The target is a DUF411 domain-containing protein: MRRFAPLAVLAATLLHGSLVQAAEPLAIDVHRDANCGCCKDWIKHLEANGFKVTDHVEADMSAVKSRLGVPYSMGSCHTGVIDGKFVEGHVPAADILKLRERADLVGAAVPGMPVGSPGMEMGDRQDAYQVVGLTRSGQASVLAEYPGR

The starting design is a 93-residue minibinder: QKSSLSKEELRELLLAVMRAQFPNITDEQLIERLVDYLILARESGNEIYPGDVITQASLMAGDYNSARASKLGKIIWEAMETGDAEALKELAR

A model of the two together, with the target as the first chain:
């Protein structure tokens, strides 16, 4: 006869244990130009930071960007897609995680290939740059800021 | 053999190339930054990055052509490596 609540203690530990189970790898689709060298280095950065990358070589990157709502001024030779949101340019992996937590943002971008951004490392130089988030209405907000050195 | 083309001469030639190849880019700071990246790629020995710089310029100009960008980047790299000022002048016409 079940007259004690030992199941409640067991159920609480099982639920807690389930919450500690390894999460699915962070899946991201990367659409890139066949001729883009720095894209490969960005992909390596993502893989080193726990992302599982599916690499799509595209004949027409403009069509990809149009479909995903990437503003023309933010365009790069690669476009990532995670949770239906665009990740444009050399966005640091940590800021992709921030993007995923922002229900108001449809994407994030690093415009202009700044030296020192992930996949654009050239010696010790780092340009100052921002990671820009984009809302559904097209308004930009600063998601992260990296000082120059 | 080390080129006789000075860094300053190379920079002026590359500015002329970028202006001729991408006349729709009117932002002078952008053109200067892209040229700085080409020179940095040369100084770093990164043969691939000139093509990436040209790809970025093409996208910003609204005139994206992957094969053209790759070819132009290779020509610029080879000219920078060998000091071929005439190749750069031809691109700047």
């Amino acid at each position: 006869m079940r007259r004690f609540a030992p199941l409640a203690v067991l159920a609480a530990t099982l639920l807690h244990g389930s919450l500690v189970q390894a999460a699915e790898p962070l899946a991201i689709d990367v659409h890139r130009d066949a001729n883009c060298g720095c894209c490969k280095d960005w992909i390596k950065h993502l893989e080193a930071n726990g992302f599982k990358v599916t690499d799509h070589v595209e004949a027409d990157m403009s069509a990809v960007k149009s479909r995903l709502g990437v503003p023309y001024s933010m365009g790069s030779c690669h476009t990532g897609v995670i949770d239906g949101k665009f990740v444009e340019g050399h966005v640091p992996a940590a800021d992709i995680l921030k993007l995923r937590e922002r229900a108001d943002l449809v994407g994030a971008a690093v415009p202009g290939m700044p030296v020192g951004s992930p996949g654009m490392e050239m010696g010790d130089r780092q340009d100052a740059y921002q990671v820009v988030g984009l809302t559904r209405s097209g308004q930009a907000s600063v998601l992260a800021e990296y000082p120059g050195r | 053999q080390k080129s006789s083309l000075s860094k300053e001469e190379l920079r002026e030639l590359l500015l002329a190339v970028m202006r001729a190849q991408f006349p729709n880019i009117t932002d002078e700071q952008l053109i200067e930054r892209l040229v700085d990246y080409l020179i940095l790629a040369r100084e770093s020995g990164n043969e691939i990055y000139p093509g990436d710089v040209i790809t970025q310029a093409s996208l910003m100009a609204g005139d994206y052509n992957s094969a053209r960008a790759s070819k132009l980047g290779k020509i610029i790299w080879e000219a920078m490596e060998t000091g071929d000022a005439e190749a750069l002048k031809e691109l700047a016409r």

The site consists mostly of target loops and includes Asp33 to Cys38, Glu58 to Ser62, Tyr72, Gly75 to Cys77, and parts of Gly112 to Asp127. The binder meets it with helices 2, 3 and 4 and the loop before helix 4.

All structures and binding changes here are computed predictions, not measurements. Each step mutates the reference, meaning the best design so far. Residues belong to the binder unless assigned to the target.

We begin with S44N in helix 2, where Ser44 only grazes target Met122. For this variant, the predicted strength of binding grows, and it becomes the reference. Asn44 rests against target Met122 and hydrogen-bonds to the backbone of target Gly123. The longer side chain probably helps by reaching this loop, although Tyr37 loses a hydrogen bond to the target's Val115 backbone.

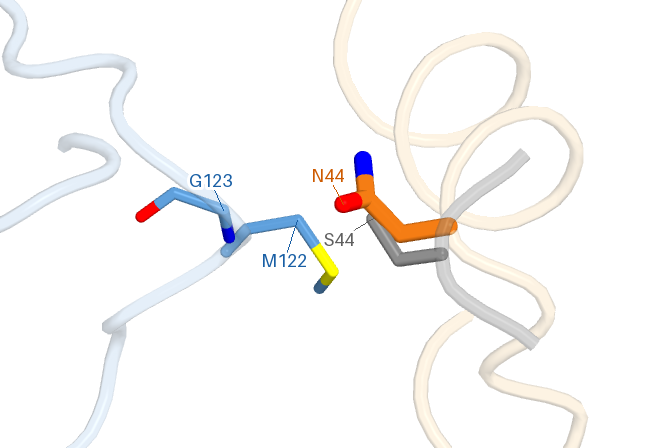
S44N beside target Met122 and Gly123, with the old side chain gray, the new one orange and target residues blue. Dashes in these pictures mark polar contacts in a single prediction; some don't hold up in repeat predictions, and the text doesn't count them.

Next comes L40W, one turn away. Leu40 lies against target Val115, Met122 and Arg125. In modelled binding, variant and reference tie, so Leu40 stays. Trp40 keeps only target Met122, and Tyr37 loses target Met113 and Asp127, while Arg33 and Leu34 gain contacts nearby. The gains and losses plausibly cancel.

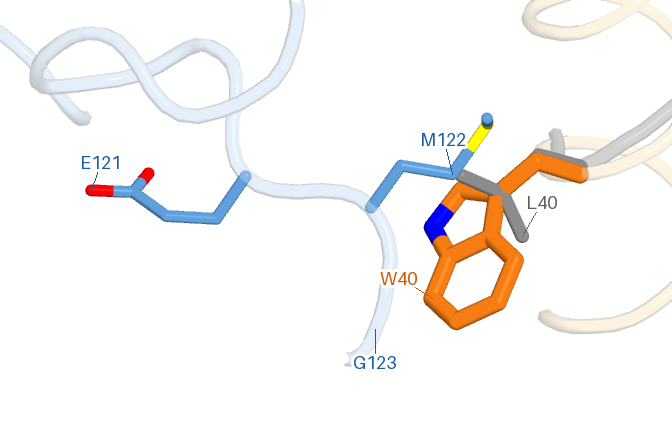
L40W near target Glu121, Met122 and Gly123, with the old binder laid onto the new pose.

R33Y changes a helix 2 arginine with no steady target contact. The calculation suggests poorer binding, and the mutation is dropped. Tyr33 merely brushes target Met113, Pro114 and Asp127. Contacts rearrange elsewhere, including loss of the hydrogen bond from Tyr37 to target Asp127, so the cost may be indirect.

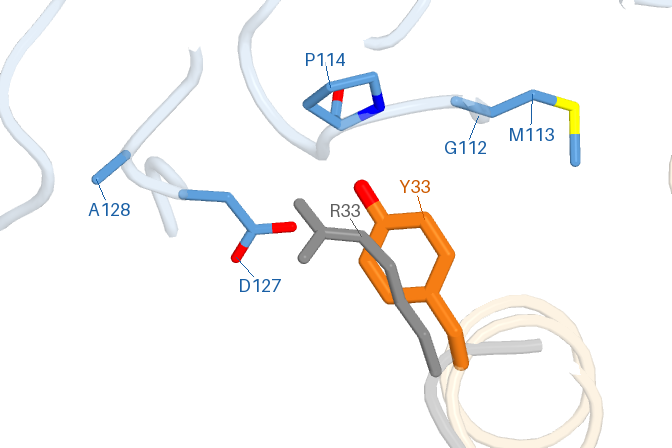
R33Y near target Met113, Pro114 and Asp127.

Now take R33K with D52S. Arg33 has no regular partner, whereas Asp52, in helix 3, sits against target Cys36, Gly37 and Cys38 and hydrogen-bonds to the backbone of the latter two. The pair is predicted to be highly detrimental to binding and is discarded. The variant cannot be placed reliably on the target. A carboxylate suits backbone NH groups at the start of a helix, so its loss is a plausible cause, though neither mutation is isolated.

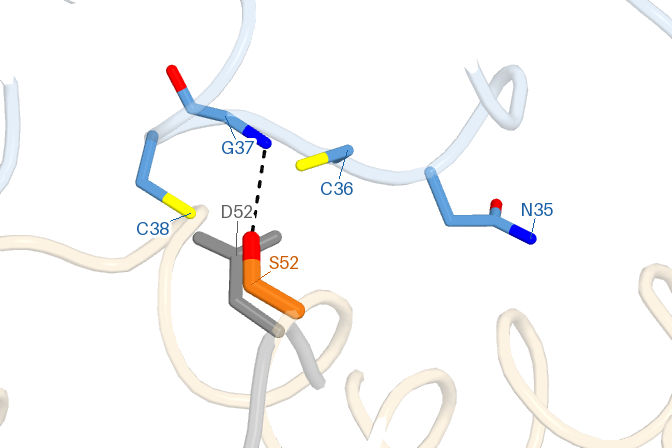
D52S beside target Asn35 to Cys38.

The next step combines D36E and D52V. Asp36, in helix 2, lightly touches target Arg125, while Asp52 holds the target backbone. Following these mutations, the modelled complex is far less stable, and the reference stands. No dependable pose emerges. Valine's side chain cannot accept hydrogen bonds, which may matter, but D36E could also contribute.

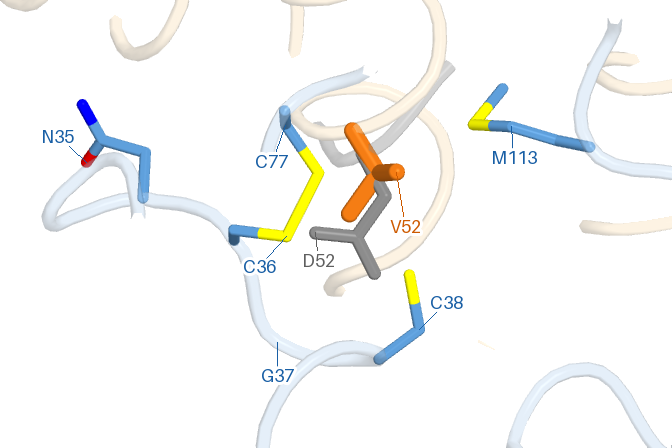
D52V with target Asn35 to Cys38, Cys77 and Met113.

Consider N44W with D52L. Asn44 contacts target Met122 and Gly123, and Asp52 contacts target Cys36 to Cys38. If both are made, the binder is expected to bind far worse, so neither is kept. Its placement is again uncertain. Leucine resembles aspartate in shape but is nonpolar. All three pairs remove Asp52, which points to that residue without proving the case.

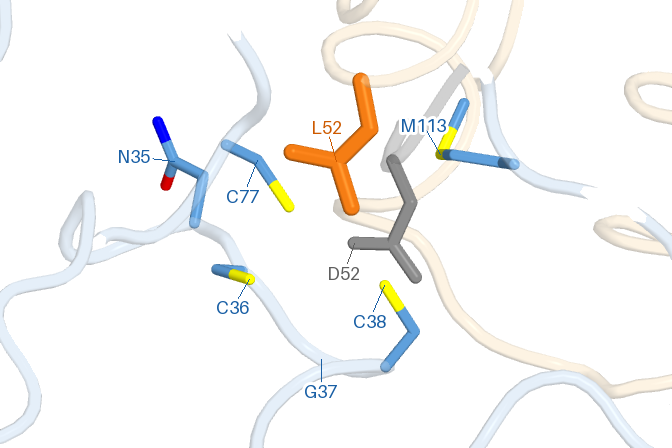
D52L with target Asn35 to Cys38, Cys77 and Met113.

Q56F and S70H come together. Gln56, in helix 3, hydrogen-bonds to the target backbone at Gly75 and Cys77 and touches target Ser76 and Met113. Ser70, in helix 4, touches target Asn35. Predicted binding strength grows greatly, and this variant becomes the reference. Phe56 lies across target Gly75 to Cys77, Gly112 and Met113, His70 keeps target Asn35, and Met60 now meets target Tyr72. An aromatic face may cover this patch better than an amide, though the gain belongs to the pair.

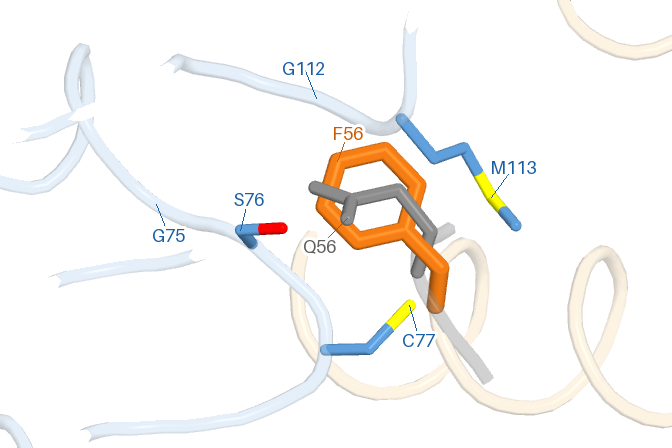
Q56F among target Gly75 to Cys77, Gly112 and Met113.

Y64S takes us to the binder's loop, where Tyr64 hydrogen-bonds to target Asp33 and leans on target Asp60 and Met61. In computed binding, the advantage goes to the reference. Ser64 only skims target Ala59 and Asp60. It retains a hydroxyl but is presumably too short to supply tyrosine's hydrogen bond or packing.

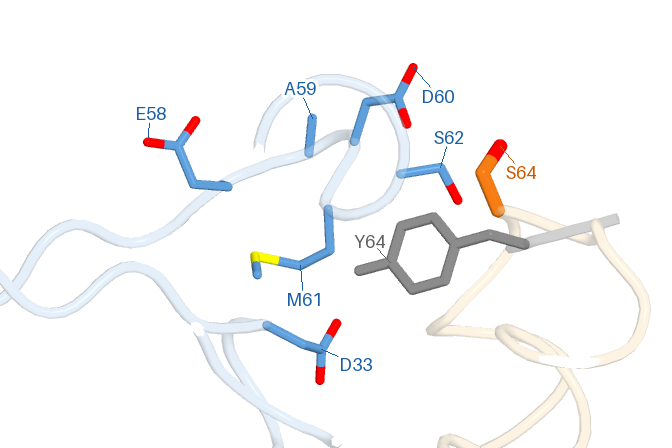
Y64S near target Asp33 and Glu58 to Ser62.

In helix 3, M60F replaces a methionine that presses against target Tyr72 and hydrogen-bonds to it through its own backbone. The prediction suggests much poorer binding, so Met60 stays. Phe60 makes the same contacts, which therefore do not explain the result.

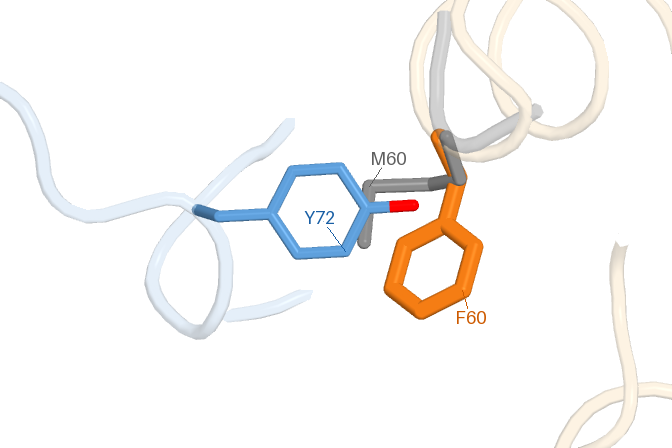
M60F beside target Tyr72.

F56T replaces the ring that covers target Gly75 to Cys77, Gly112 and Met113. It is predicted to be strongly detrimental to binding, and Phe56 remains. Thr56 retains target Ser76, Gly112 and Met113 but misses the others, and Met60 leaves target Tyr72 for target Gly75. The large ring probably both fills this patch and helps position Met60.

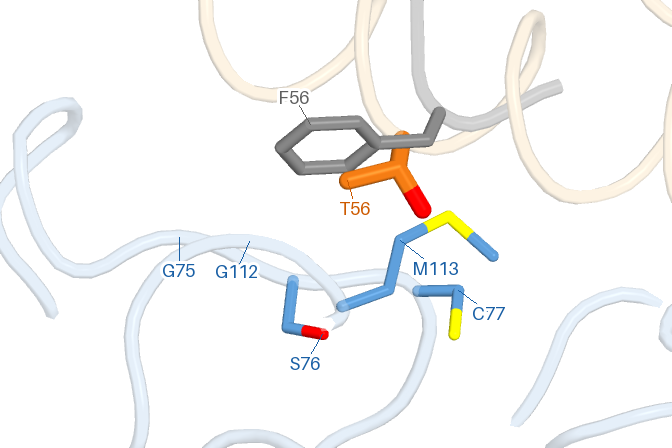
F56T among target Gly75 to Cys77, Gly112 and Met113.

Y64I with S66N changes two residues that hydrogen-bond to target Asp33, from the loop and helix 4 respectively. Following these mutations, the computed complex is less stable, and both are set aside. Ile64 scarcely reaches target Ala59 and Asp60, while Asn66 touches target Asp33 without a hydrogen bond. Depriving that carboxylate of its donors is a likely cost, as is the lost ring packing.

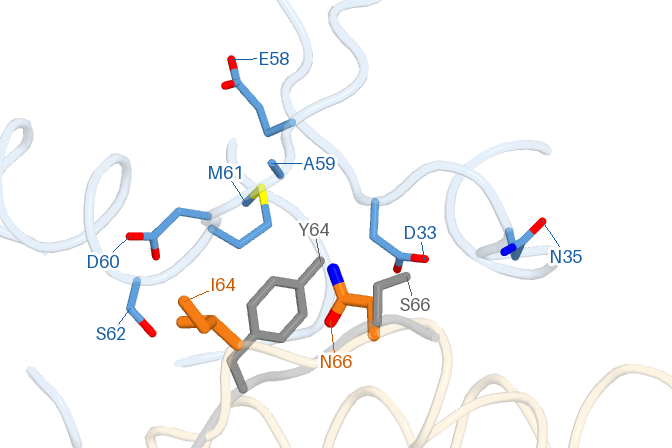
Y64I and S66N near target Asp33, Asn35 and Glu58 to Ser62.

Now pair A41R with Y49F. Ala41, in helix 2, grazes target Met122. Tyr49, in helix 3, sits against target Cys38, Met120 and Met122 and hydrogen-bonds to the target's Asp41 and Gly119 backbone. If both are made, the binder is expected to bind far worse, so the reference holds. The pose is too uncertain to read. Arginine might crowd the interface, but its effect cannot be separated from removal of the tyrosine hydroxyl.

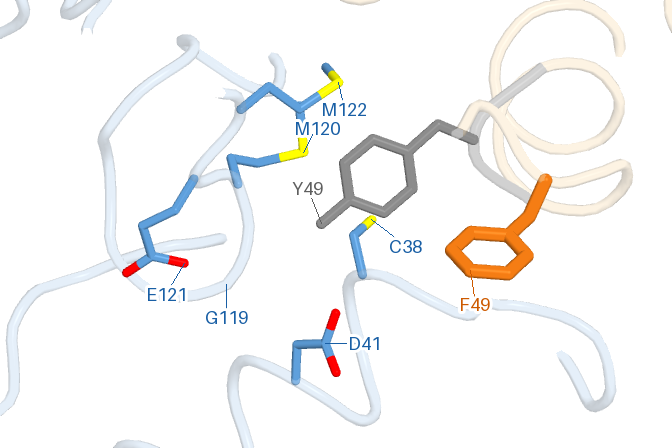
Y49F near target Cys38, Asp41 and Gly119 to Met122, with the variant laid onto the earlier design's pose.

The next step is T55N with E81K. Thr55, in helix 3, touches target Asp33, and Glu81, in helix 4, has no lasting target contact. Predicted binding strength shrinks, and neither mutation is retained. Asn55 hydrogen-bonds to target Asp33, while Lys81 finds no steady partner. Phe56, Leu59 and Tyr64 each lose some packing, which may outweigh the new bond, although the charge reversal could also matter.

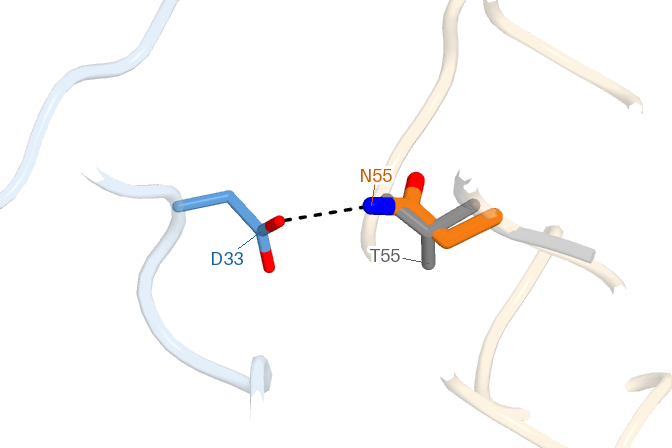
T55N beside target Asp33.

D36E now appears with Y49L. In this reference Asp36 forms a salt bridge with target Arg125, and Tyr49 has the packing and hydrogen bonds described above. In modelled binding, the advantage goes to the variant, which becomes the reference. Glu36 keeps the salt bridge, and Leu49 nestles against target Met120 and Met122. Tyrosine's hydrogen bonds thus seem dispensable here. Leucine may suit the methionines, or glutamate may reach the arginine more easily, and this step cannot distinguish the two.

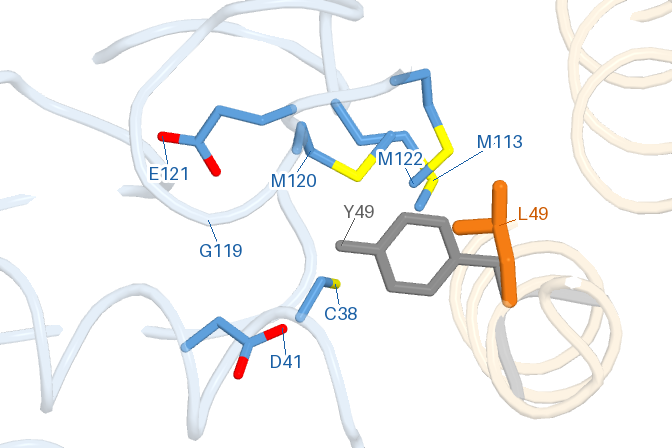
Y49L with target Cys38, Asp41, Met113 and Gly119 to Met122.

L59K alters a helix 3 leucine that rests on target Met61. The calculation suggests far poorer binding, so Leu59 stays. Lys59 forms a salt bridge with target Asp33 and a hydrogen bond to the target's Cys77 backbone. However, target Asp33 loses its contact with Thr55 and its hydrogen bond from Tyr64. Lysine probably competes with existing partners while giving up hydrophobic packing.

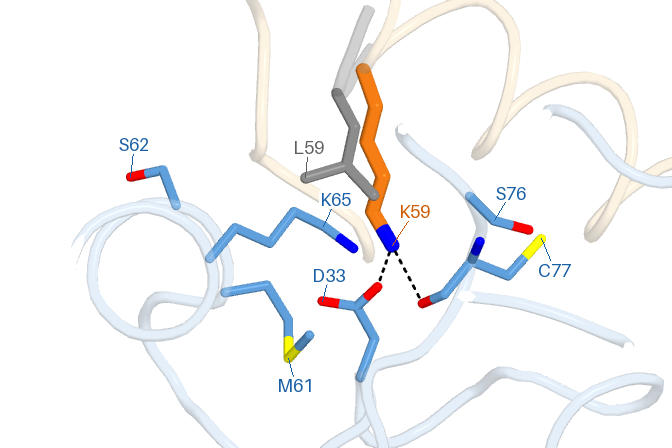
L59K near target Asp33, Met61 and Cys77.

D52E lengthens the acid that touches target Cys36 to Cys38 and bonds to the backbone there. It is predicted to be highly detrimental to binding, and Asp52 is kept. Glu52 preserves the backbone hydrogen bonds and loses only packing against target Gly37. So small a contact change hardly explains the drop, but the site may have little room for an extra methylene.

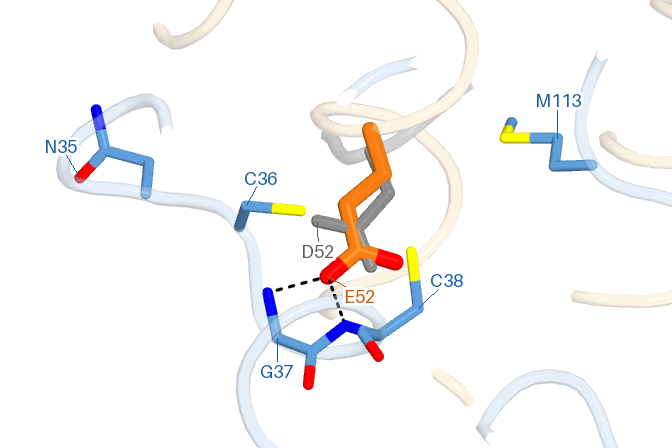
D52E with target Asn35 to Cys38 and Met113.

Take L59F with Y64V. Leu59 touches target Met61, while Tyr64 hydrogen-bonds to target Asp33 and also contacts target Asp60 and Met61. Following the pair, the predicted complex is less stable, and the reference is unchanged. Phe59 spreads over target Met61, Ser62 and Lys65, but Val64 keeps only target Asp60. Loss of tyrosine's reach would fit the other position 64 variants, leaving the effect of Phe59 unknown.

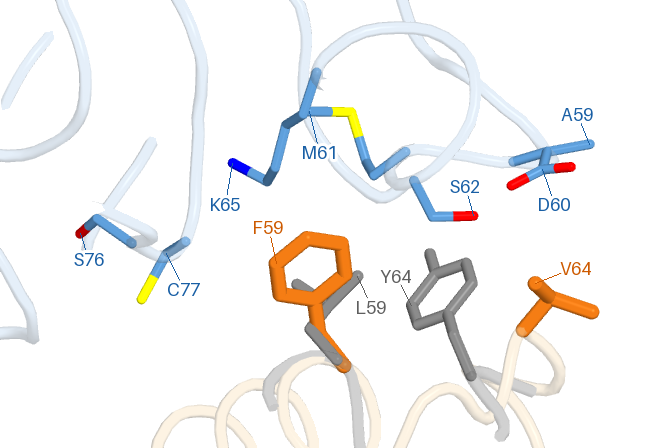
L59F and Y64V near target Ala59 to Ser62 and Lys65.

M60L with H70F changes the residues that contact target Tyr72 and Asn35, respectively. If both are made, the binder is expected to bind much worse, and neither is adopted. Phe70 still meets target Asn35, but Leu60 has no steady partner. The pose shifts, and Tyr37, Asp52 and Thr55 each lose some packing. Releasing target Tyr72 may contribute, though H70F cannot be excluded.

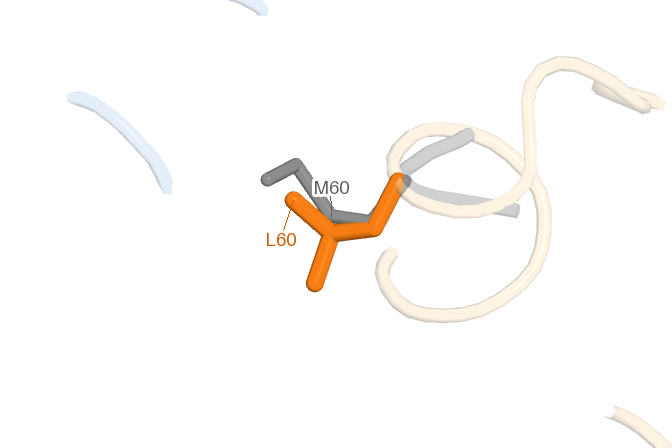
M60L, with the old binder laid onto the new pose and no target residue close enough to be drawn.

The best design of the series carries D36E, S44N, Y49L, Q56F and S70H. It has a confidently modelled interface and is predicted to bind far better than the start.

Its sequence is: QKSSLSKEELRELLLAVMRAQFPNITDEQLIERLVEYLILARENGNEILPGDVITFASLMAGDYNSARAHKLGKIIWEAMETGDAEALKELAR

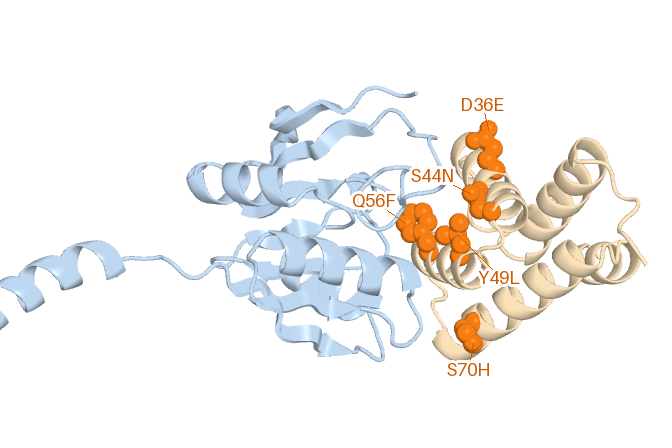
The final complex, with the target pale blue, the binder pale orange and side chains that differ from the start as orange spheres.

What, then, does this target want? On helix 3, the predictions favor aspartate at 52 against the target's Gly37 and Cys38 backbone, and phenylalanine at 56 across its Ser76, Cys77, Gly112 and Met113. Nonpolar side chains surround them: Leu49 on target Met120 and Met122, Leu59 on target Met61, and Met60 on target Tyr72. Tyr64, Ser66 and Thr55 attend to target Asp33, with His70 beside target Asn35.

On helix 2, the favored design offers an acid at 36 to target Arg125, with Tyr37 and Leu40 covering target Met113, Val115 and Met122. Asparagine is preferred to serine at 44, although its contacts are not steady in the final model. The predictions argue against replacing Asp52 even with glutamate, shrinking the rings at 56 or 64, or placing tyrosine at 33, lysine at 59 or phenylalanine at 60.